The starting design was an 83-residue helical minibinder for the bacterial endoribonuclease YbeY, and it had no confidently predicted position on that target. All structures and outcomes described here were computed rather than measured, with each mutation judged from a model of the interface.

Target sequence: MEPRRPVEVVWERGDPAEFSVNLEELAARVLDGEGAPRARRLVIVVTDDEAVRALNREFLGIDEPTDVLSFPYEGAEEFPGTEELPWGEIFVALPTVERQAAEYGLPPAKELEHVVVHGILHLCGYDHTAGPEEEARMRAREEHYLGDLGPAHGHRTP

Starting sequence: MSERDKRKLGYLISLMGGFLKLSPEEEEALRDLANDMKVIIPRLKDKIESEKVRELFEEIERSEDFEEIRDIAIRLMEELKKQ

Structure prediction before any mutation:
Amino acid sequence: MEPRRPVEVVWERGDPAEFSVNLEELAARVLDGEGAPRARRLVIVVTDDEAVRALNREFLGIDEPTDVLSFPYEGAEEFPGTEELPWGEIFVALPTVERQAAEYGLPPAKELEHVVVHGILHLCGYDHTAGPEEEARMRAREEHYLGDLGPAHGHRTP
Amino acid sequence: MSERDKRKLGYLISLMGGFLKLSPEEEEALRDLANDMKVIIPRLKDKIESEKVRELFEEIERSEDFEEIRDIAIRLMEELKKQ
């Protein structure tokens, strides 16, 4: 049996038991399917709108809300002082996810799963803003892991 | 080094090592992160035994040009892999 991938999910907001989701298992499936490095840790932080907005402003210079941010740390393991950083971090704005789920008529758990898969695919190098072909490729991967997402379900820019 | 400083440096390294095409907004953010790197690097120099690596850190500290900092960082990453 192969070792489990090191996925850590930190819930600063919300309760995993109430959502009935297993983000660790979902993330591991996506990482396996995309061939991501097996020994490197992925960290997913489920947090509030203010925390995500602050990160967006600080790291990207964009003072706007967003549902998810993905930070790759490829190469940092070779540099003094950053050796212990994960392969990547994903920050999810749970209240925004809940509002989006309501707009789409979906359970919040389903929208949360989609946003997490979306964030992981970004870490893997997908960029839905690179045109219709890349958008379709990324959407096909999302549906591979989650099933049919429906025609009205949109993506957010990172 | 704080968790915030580690995250900033790690993200900077990833963006520079990836050679990604960056939007003007992302390029500006990368410049800000590179300036943070100049503040962080002096805290690390005493712990680095390789003279070549220390010289590369000193080049980054002296540089005012983003493209120069990027090229130096690439050489730094290559040198660190030799360690």

Each design was built from the best one so far, called the parent sequence, and compared with it. The first placed leucine at the binder's Met77, in helix 4, and predicted affinity was essentially unchanged. Neither version settled into a reliable pose, so no contacts could explain this exchange of hydrophobic residues, and it was not kept.

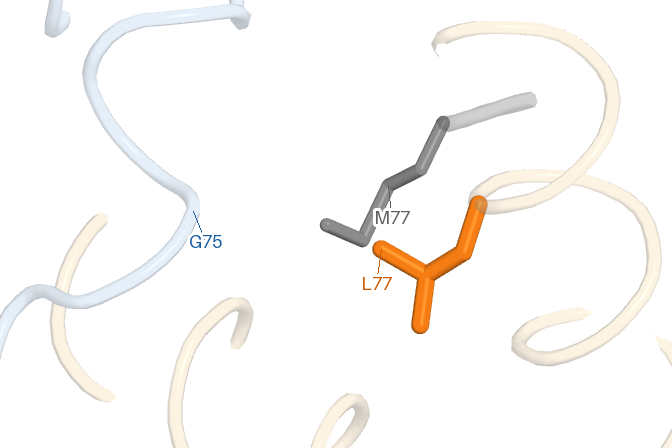
Leucine (orange) in place of the binder's Met77 (gray), with the target's Gly75 in blue. The close-ups each come from a single predicted structure, whose polar contacts are dashed; the text goes by what most predictions agree on, which may be fewer bonds.

With lysine in place of Met37 in helix 2 and isoleucine in place of Leu80 in helix 4, the binder was predicted to bind more weakly. Its placement remained uncertain, and the loss could not be traced to a contact or to either mutation alone. The starting design remained the parent sequence.

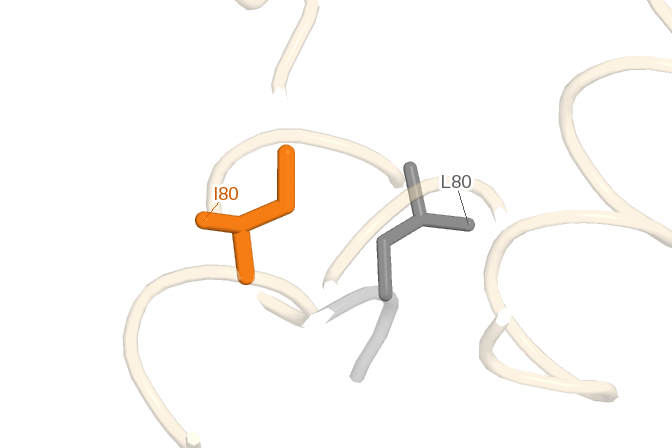
Isoleucine in place of Leu80, with the earlier binder superimposed on the new pose and no target residue near enough to show.

Arginine in place of Lys8 in helix 1, together with serine in place of Ala29 in helix 2, gave a far better predicted binder. A confident pose emerged, in which the binder's Arg8 formed a salt bridge with the target's Glu58 and lay against its Phe59. Arginine's flat, charged tip suits neighboring acidic and aromatic residues. Ser29 made no consistent contact with the target, but an indirect effect was possible, so neither mutation could take sole credit. Both passed into the new parent sequence.

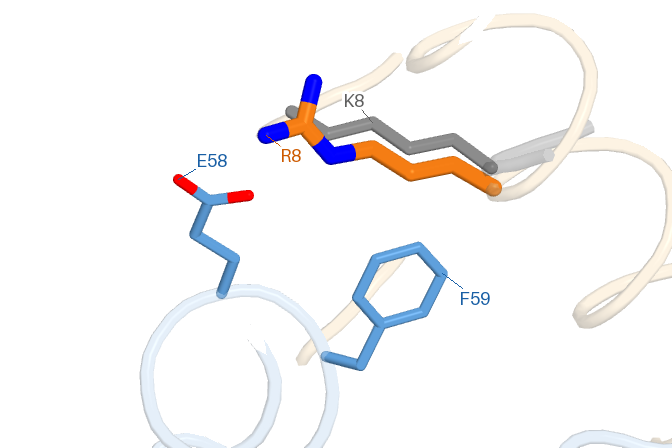
Arginine in place of Lys8, beside the target's Glu58 and Phe59.

Phenylalanine in place of Tyr11, in helix 1, left the modelled interface about as good as before. Both rings rested against the target's Phe59, Leu60, Phe71, Pro72 and Tyr73, and the binder's Ile13 now also touched the target's Gly75. The ring, rather than its hydroxyl, appeared to be what this largely hydrophobic patch used. Tyrosine stayed.

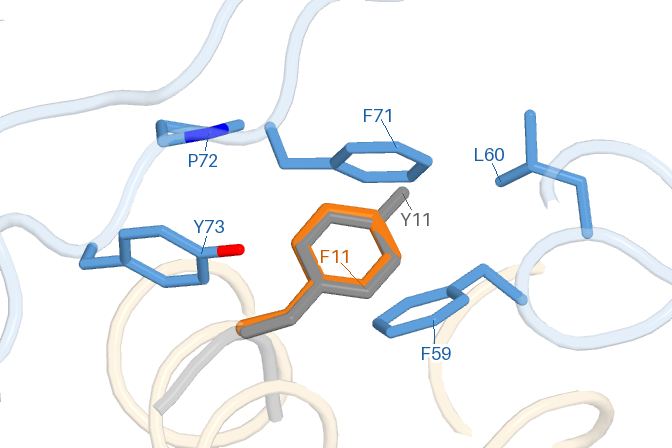
Phenylalanine in place of Tyr11, among the target's Phe59, Leu60, Phe71, Pro72 and Tyr73.

Predicted affinity decreased sharply with phenylalanine in place of Lys6 and asparagine in place of Ile13, both in helix 1. Lys6 had only grazed the target's Gly81, Thr82 and Leu85, whereas Ile13 had packed against its Ala76 and Phe79. The mutant no longer had a dependable pose. A polar amide on that nonpolar surface was a plausible cause, though the effects could not be separated. Both mutations were dropped.

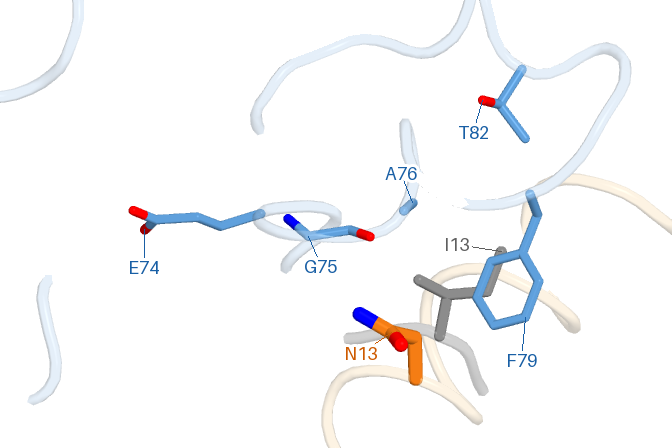
Asparagine in place of Ile13, near the target's Ala76 and Phe79.

Phenylalanine in place of Ile13, on its own, made a much poorer predicted binder. The ring still met the target's Ala76 and Phe79, and the binder's Arg4 gained packing against the target's Glu58, so the contacts did not explain the decline. Hydrophobicity alone seemed insufficient here, perhaps because the site fitted isoleucine's particular shape. Ile13 was retained.

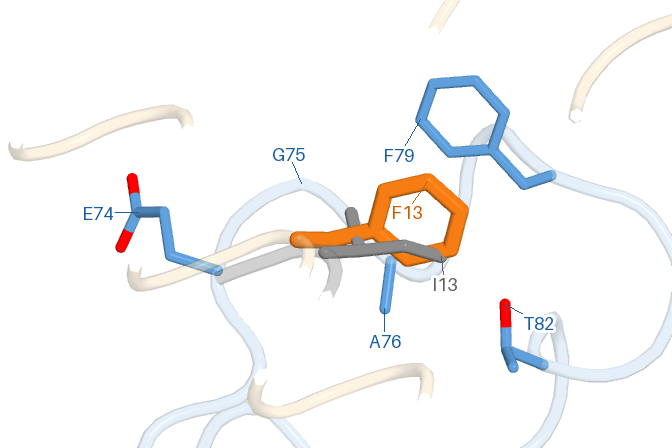
Phenylalanine in place of Ile13, near the target's Ala76 and Phe79.

Isoleucine in place of Gln83, at the binder's C terminus, had little effect on predicted binding. Either residue merely brushed the target's Pro80, probably leaving little surface for a hydrophobic side chain to bury. The parent sequence stood.

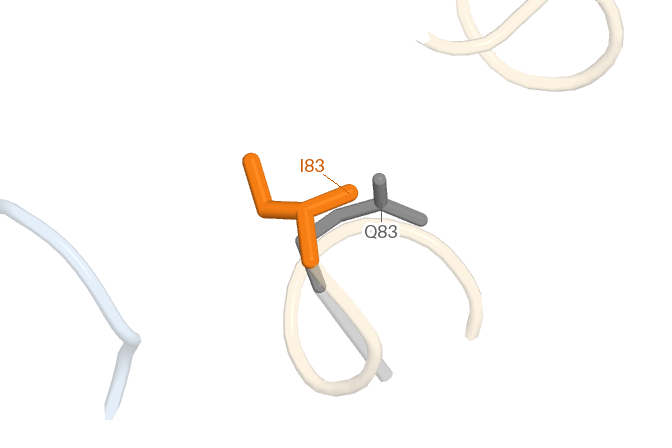
Isoleucine in place of Gln83, with no target residue close enough to show.

The next design carried asparagine in place of Ser14 in helix 1 and isoleucine in place of Leu80, and predicted affinity held steady. Asn14 preserved serine's packing against the target's Pro72 and Tyr73 and added a hydrogen bond to the backbone of its Glu74. Ile80, like leucine, leaned on the target's Phe79. The new bond brought no evident net gain, possibly because it replaced bonds to water, and neither mutation was adopted.

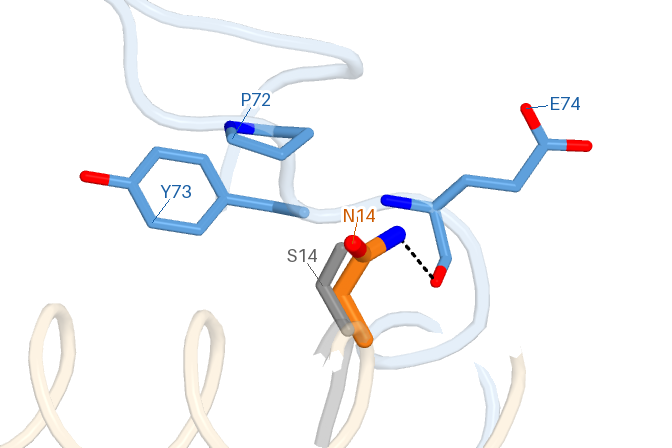
Asparagine in place of Ser14, beside the target's Pro72, Tyr73 and Glu74.

With leucine in place of Ile13 and alanine in place of Leu80, the modelled interface deteriorated greatly. Leu13 still reached the target's Ala76 and Phe79, and Ala80 still touched Phe79. Elsewhere, the binder's Ile40 and Lys81 lost their packing against the target's Phe59 and Phe79, respectively, while its Gln83 settled against Pro80. Altered branching at position 13, reduced bulk at position 80, or both may have shifted the binder. The pair was discarded.

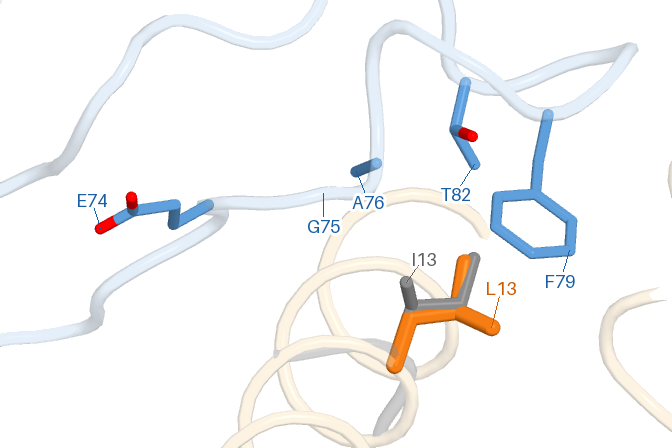
Leucine in place of Ile13, near the target's Ala76 and Phe79.

Histidine in place of Arg4 and asparagine in place of Arg7, both in helix 1, yielded a comparable predicted binder. Arg4 had formed a salt bridge with the target's Glu58, and histidine made a hydrogen bond there instead. Arg7 had packed against the target's Phe59, Tyr73 and Glu89, pairing with the last by charge. Asparagine stayed against both rings and hydrogen-bonded to Tyr73 and Glu89. The binder's Arg43 also gained a hydrogen bond to the backbone of the target's Arg57. Neutral polar groups apparently could stand in for these charges, but the parent sequence was kept.

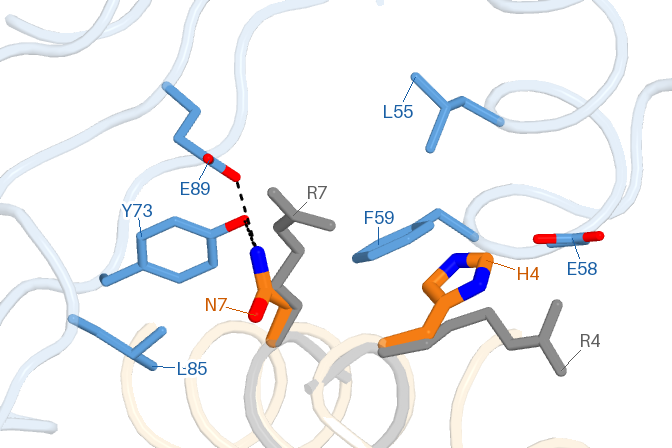
Histidine in place of Arg4 and asparagine in place of Arg7, near the target's Glu58, Phe59, Tyr73 and Glu89.

A design with tryptophan in place of Arg7 and serine in place of Gly10, also in helix 1, was predicted to bind far more weakly. Trp7 lay against the target's Phe59 and Leu85, giving up Tyr73 and Glu89. Gly10 had only skimmed the target, whereas serine pressed on Tyr73, and the binder's Tyr11 lost contact with that ring. Crowding and the missing polar contact may both have contributed. Neither mutation was carried forward.

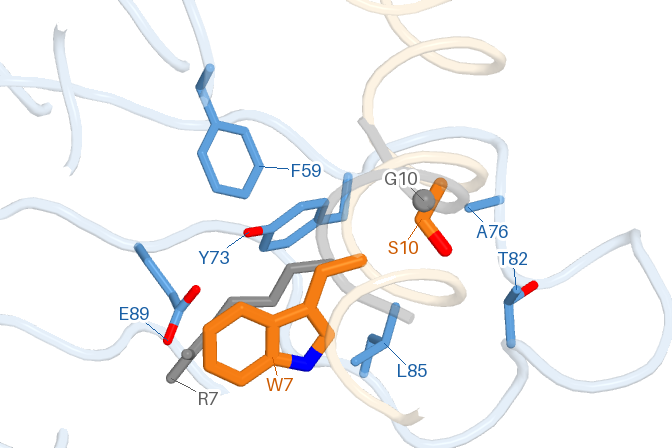
Tryptophan in place of Arg7 and serine in place of Gly10, near the target's Phe59, Tyr73, Leu85 and Glu89.

Arginine in place of Lys6, combined with methionine in place of Lys81 in helix 4, barely altered predicted affinity. Arg6 turned a glancing contact into a hydrogen bond with the backbone of the target's Gly81. Met81 kept lysine's packing on the target's Phe79 but lost the salt bridge to Glu78, and the binder's Arg43 again bonded to the target's Arg57 backbone. These changes may have been minor or may have offset one another. Both lysines remained.

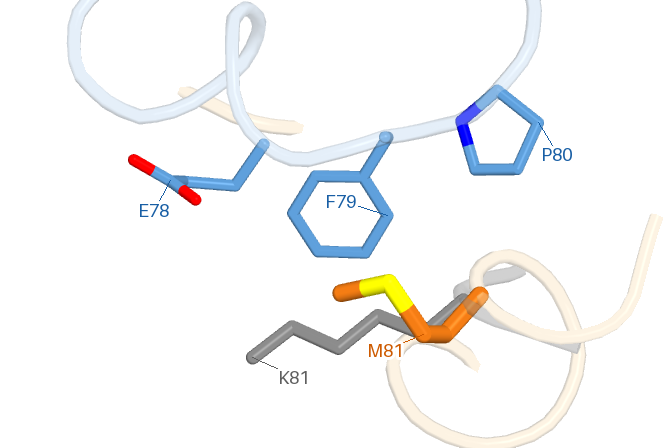
Methionine in place of Lys81, beside the target's Glu78, Phe79 and Pro80.

The modelled interface neither improved nor deteriorated appreciably with glutamine in place of Ile40, in helix 2. Isoleucine had packed against the target's Phe59, while glutamine hydrogen-bonded to that residue's backbone, and the binder's Tyr11 lost its own Phe59 contact. The polar bond perhaps compensated for the lost packing. The parent sequence kept Ile40.

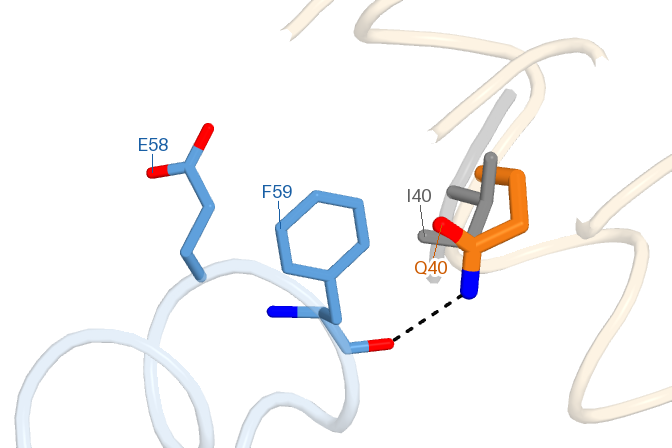
Glutamine in place of Ile40, beside the target's Glu58 and Phe59.

Isoleucine in place of Arg7 produced a poorer predicted binder. It remained against the target's Phe59 and Tyr73 but had no polar group to offer Glu89, and new packing between the binder's Arg4 and Phe59 did not make up the difference. Read alongside the asparagine and tryptophan designs, this isolated mutation suggested that a polar link to Glu89 mattered. Arg7 stayed.

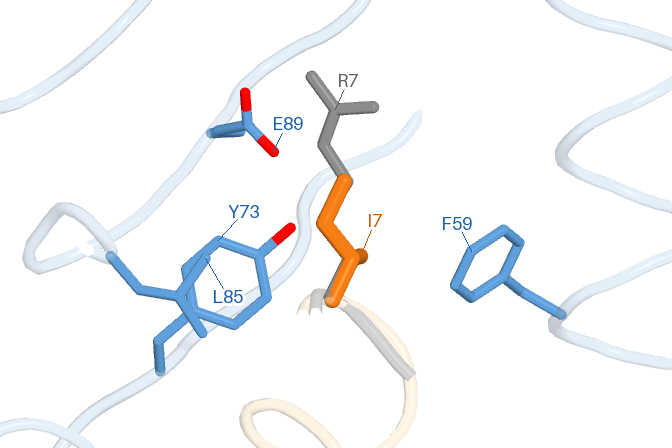
Isoleucine in place of Arg7, near the target's Phe59, Tyr73 and Glu89.

With leucine in place of Arg8, predicted affinity increased. Leucine gave up the salt bridge to the target's Glu58 but kept the packing against Phe59, suggesting that nonpolar contact with the ring mattered more here than charge. The binder's Arg43 also bonded to the target's Arg57 backbone, although that bond had appeared earlier without an overall gain. This design became the parent sequence.

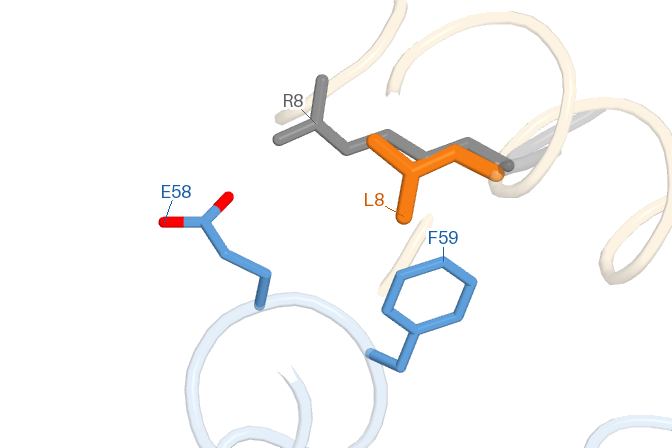
Leucine in place of Arg8, beside the target's Glu58 and Phe59.

It was also the best design overall. Differing from the start only by leucine in place of Lys8 and serine in place of Ala29, it had a confident modelled interface and was predicted to bind far more tightly.

Final sequence: MSERDKRLLGYLISLMGGFLKLSPEEEESLRDLANDMKVIIPRLKDKIESEKVRELFEEIERSEDFEEIRDIAIRLMEELKKQ

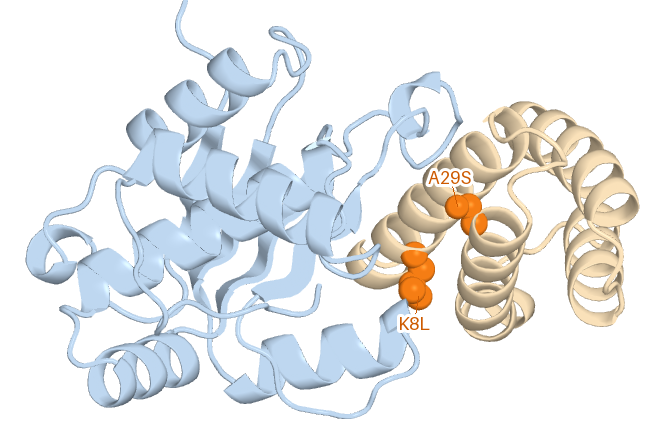
The final complex, with the target in pale blue, the binder in pale orange and the side chains that differ from the start as orange spheres.

The predictions favored a binder whose first helix covered the target's hydrophobic surface: leucine at binder position 8 against Phe59, an aromatic ring at 11 on the patch formed by Phe59, Leu60 and Phe71 to Tyr73, and isoleucine at 13 against Ala76 and Phe79. Position 7 appeared to need a polar side chain able to engage the target's Glu89. In support, the binder's Val39 and Ile40 lay against the target's Leu60 and Phe59, its Arg43 bonded to the backbone of Arg57 and Glu58, and its Met77, Leu80 and Lys81 gathered around Phe79.

The models argued against replacing the binder's Ile13, most clearly with phenylalanine, and against a hydrophobic residue at position 7. Enlarging Gly10 or shrinking Leu80 called for caution, though each was tested only alongside another mutation. Extra hydrogen bonds offered no evident advantage by themselves, and the predictions favored close-fitting nonpolar contacts around the target's Phe59 and Phe79, with a polar partner for Glu89.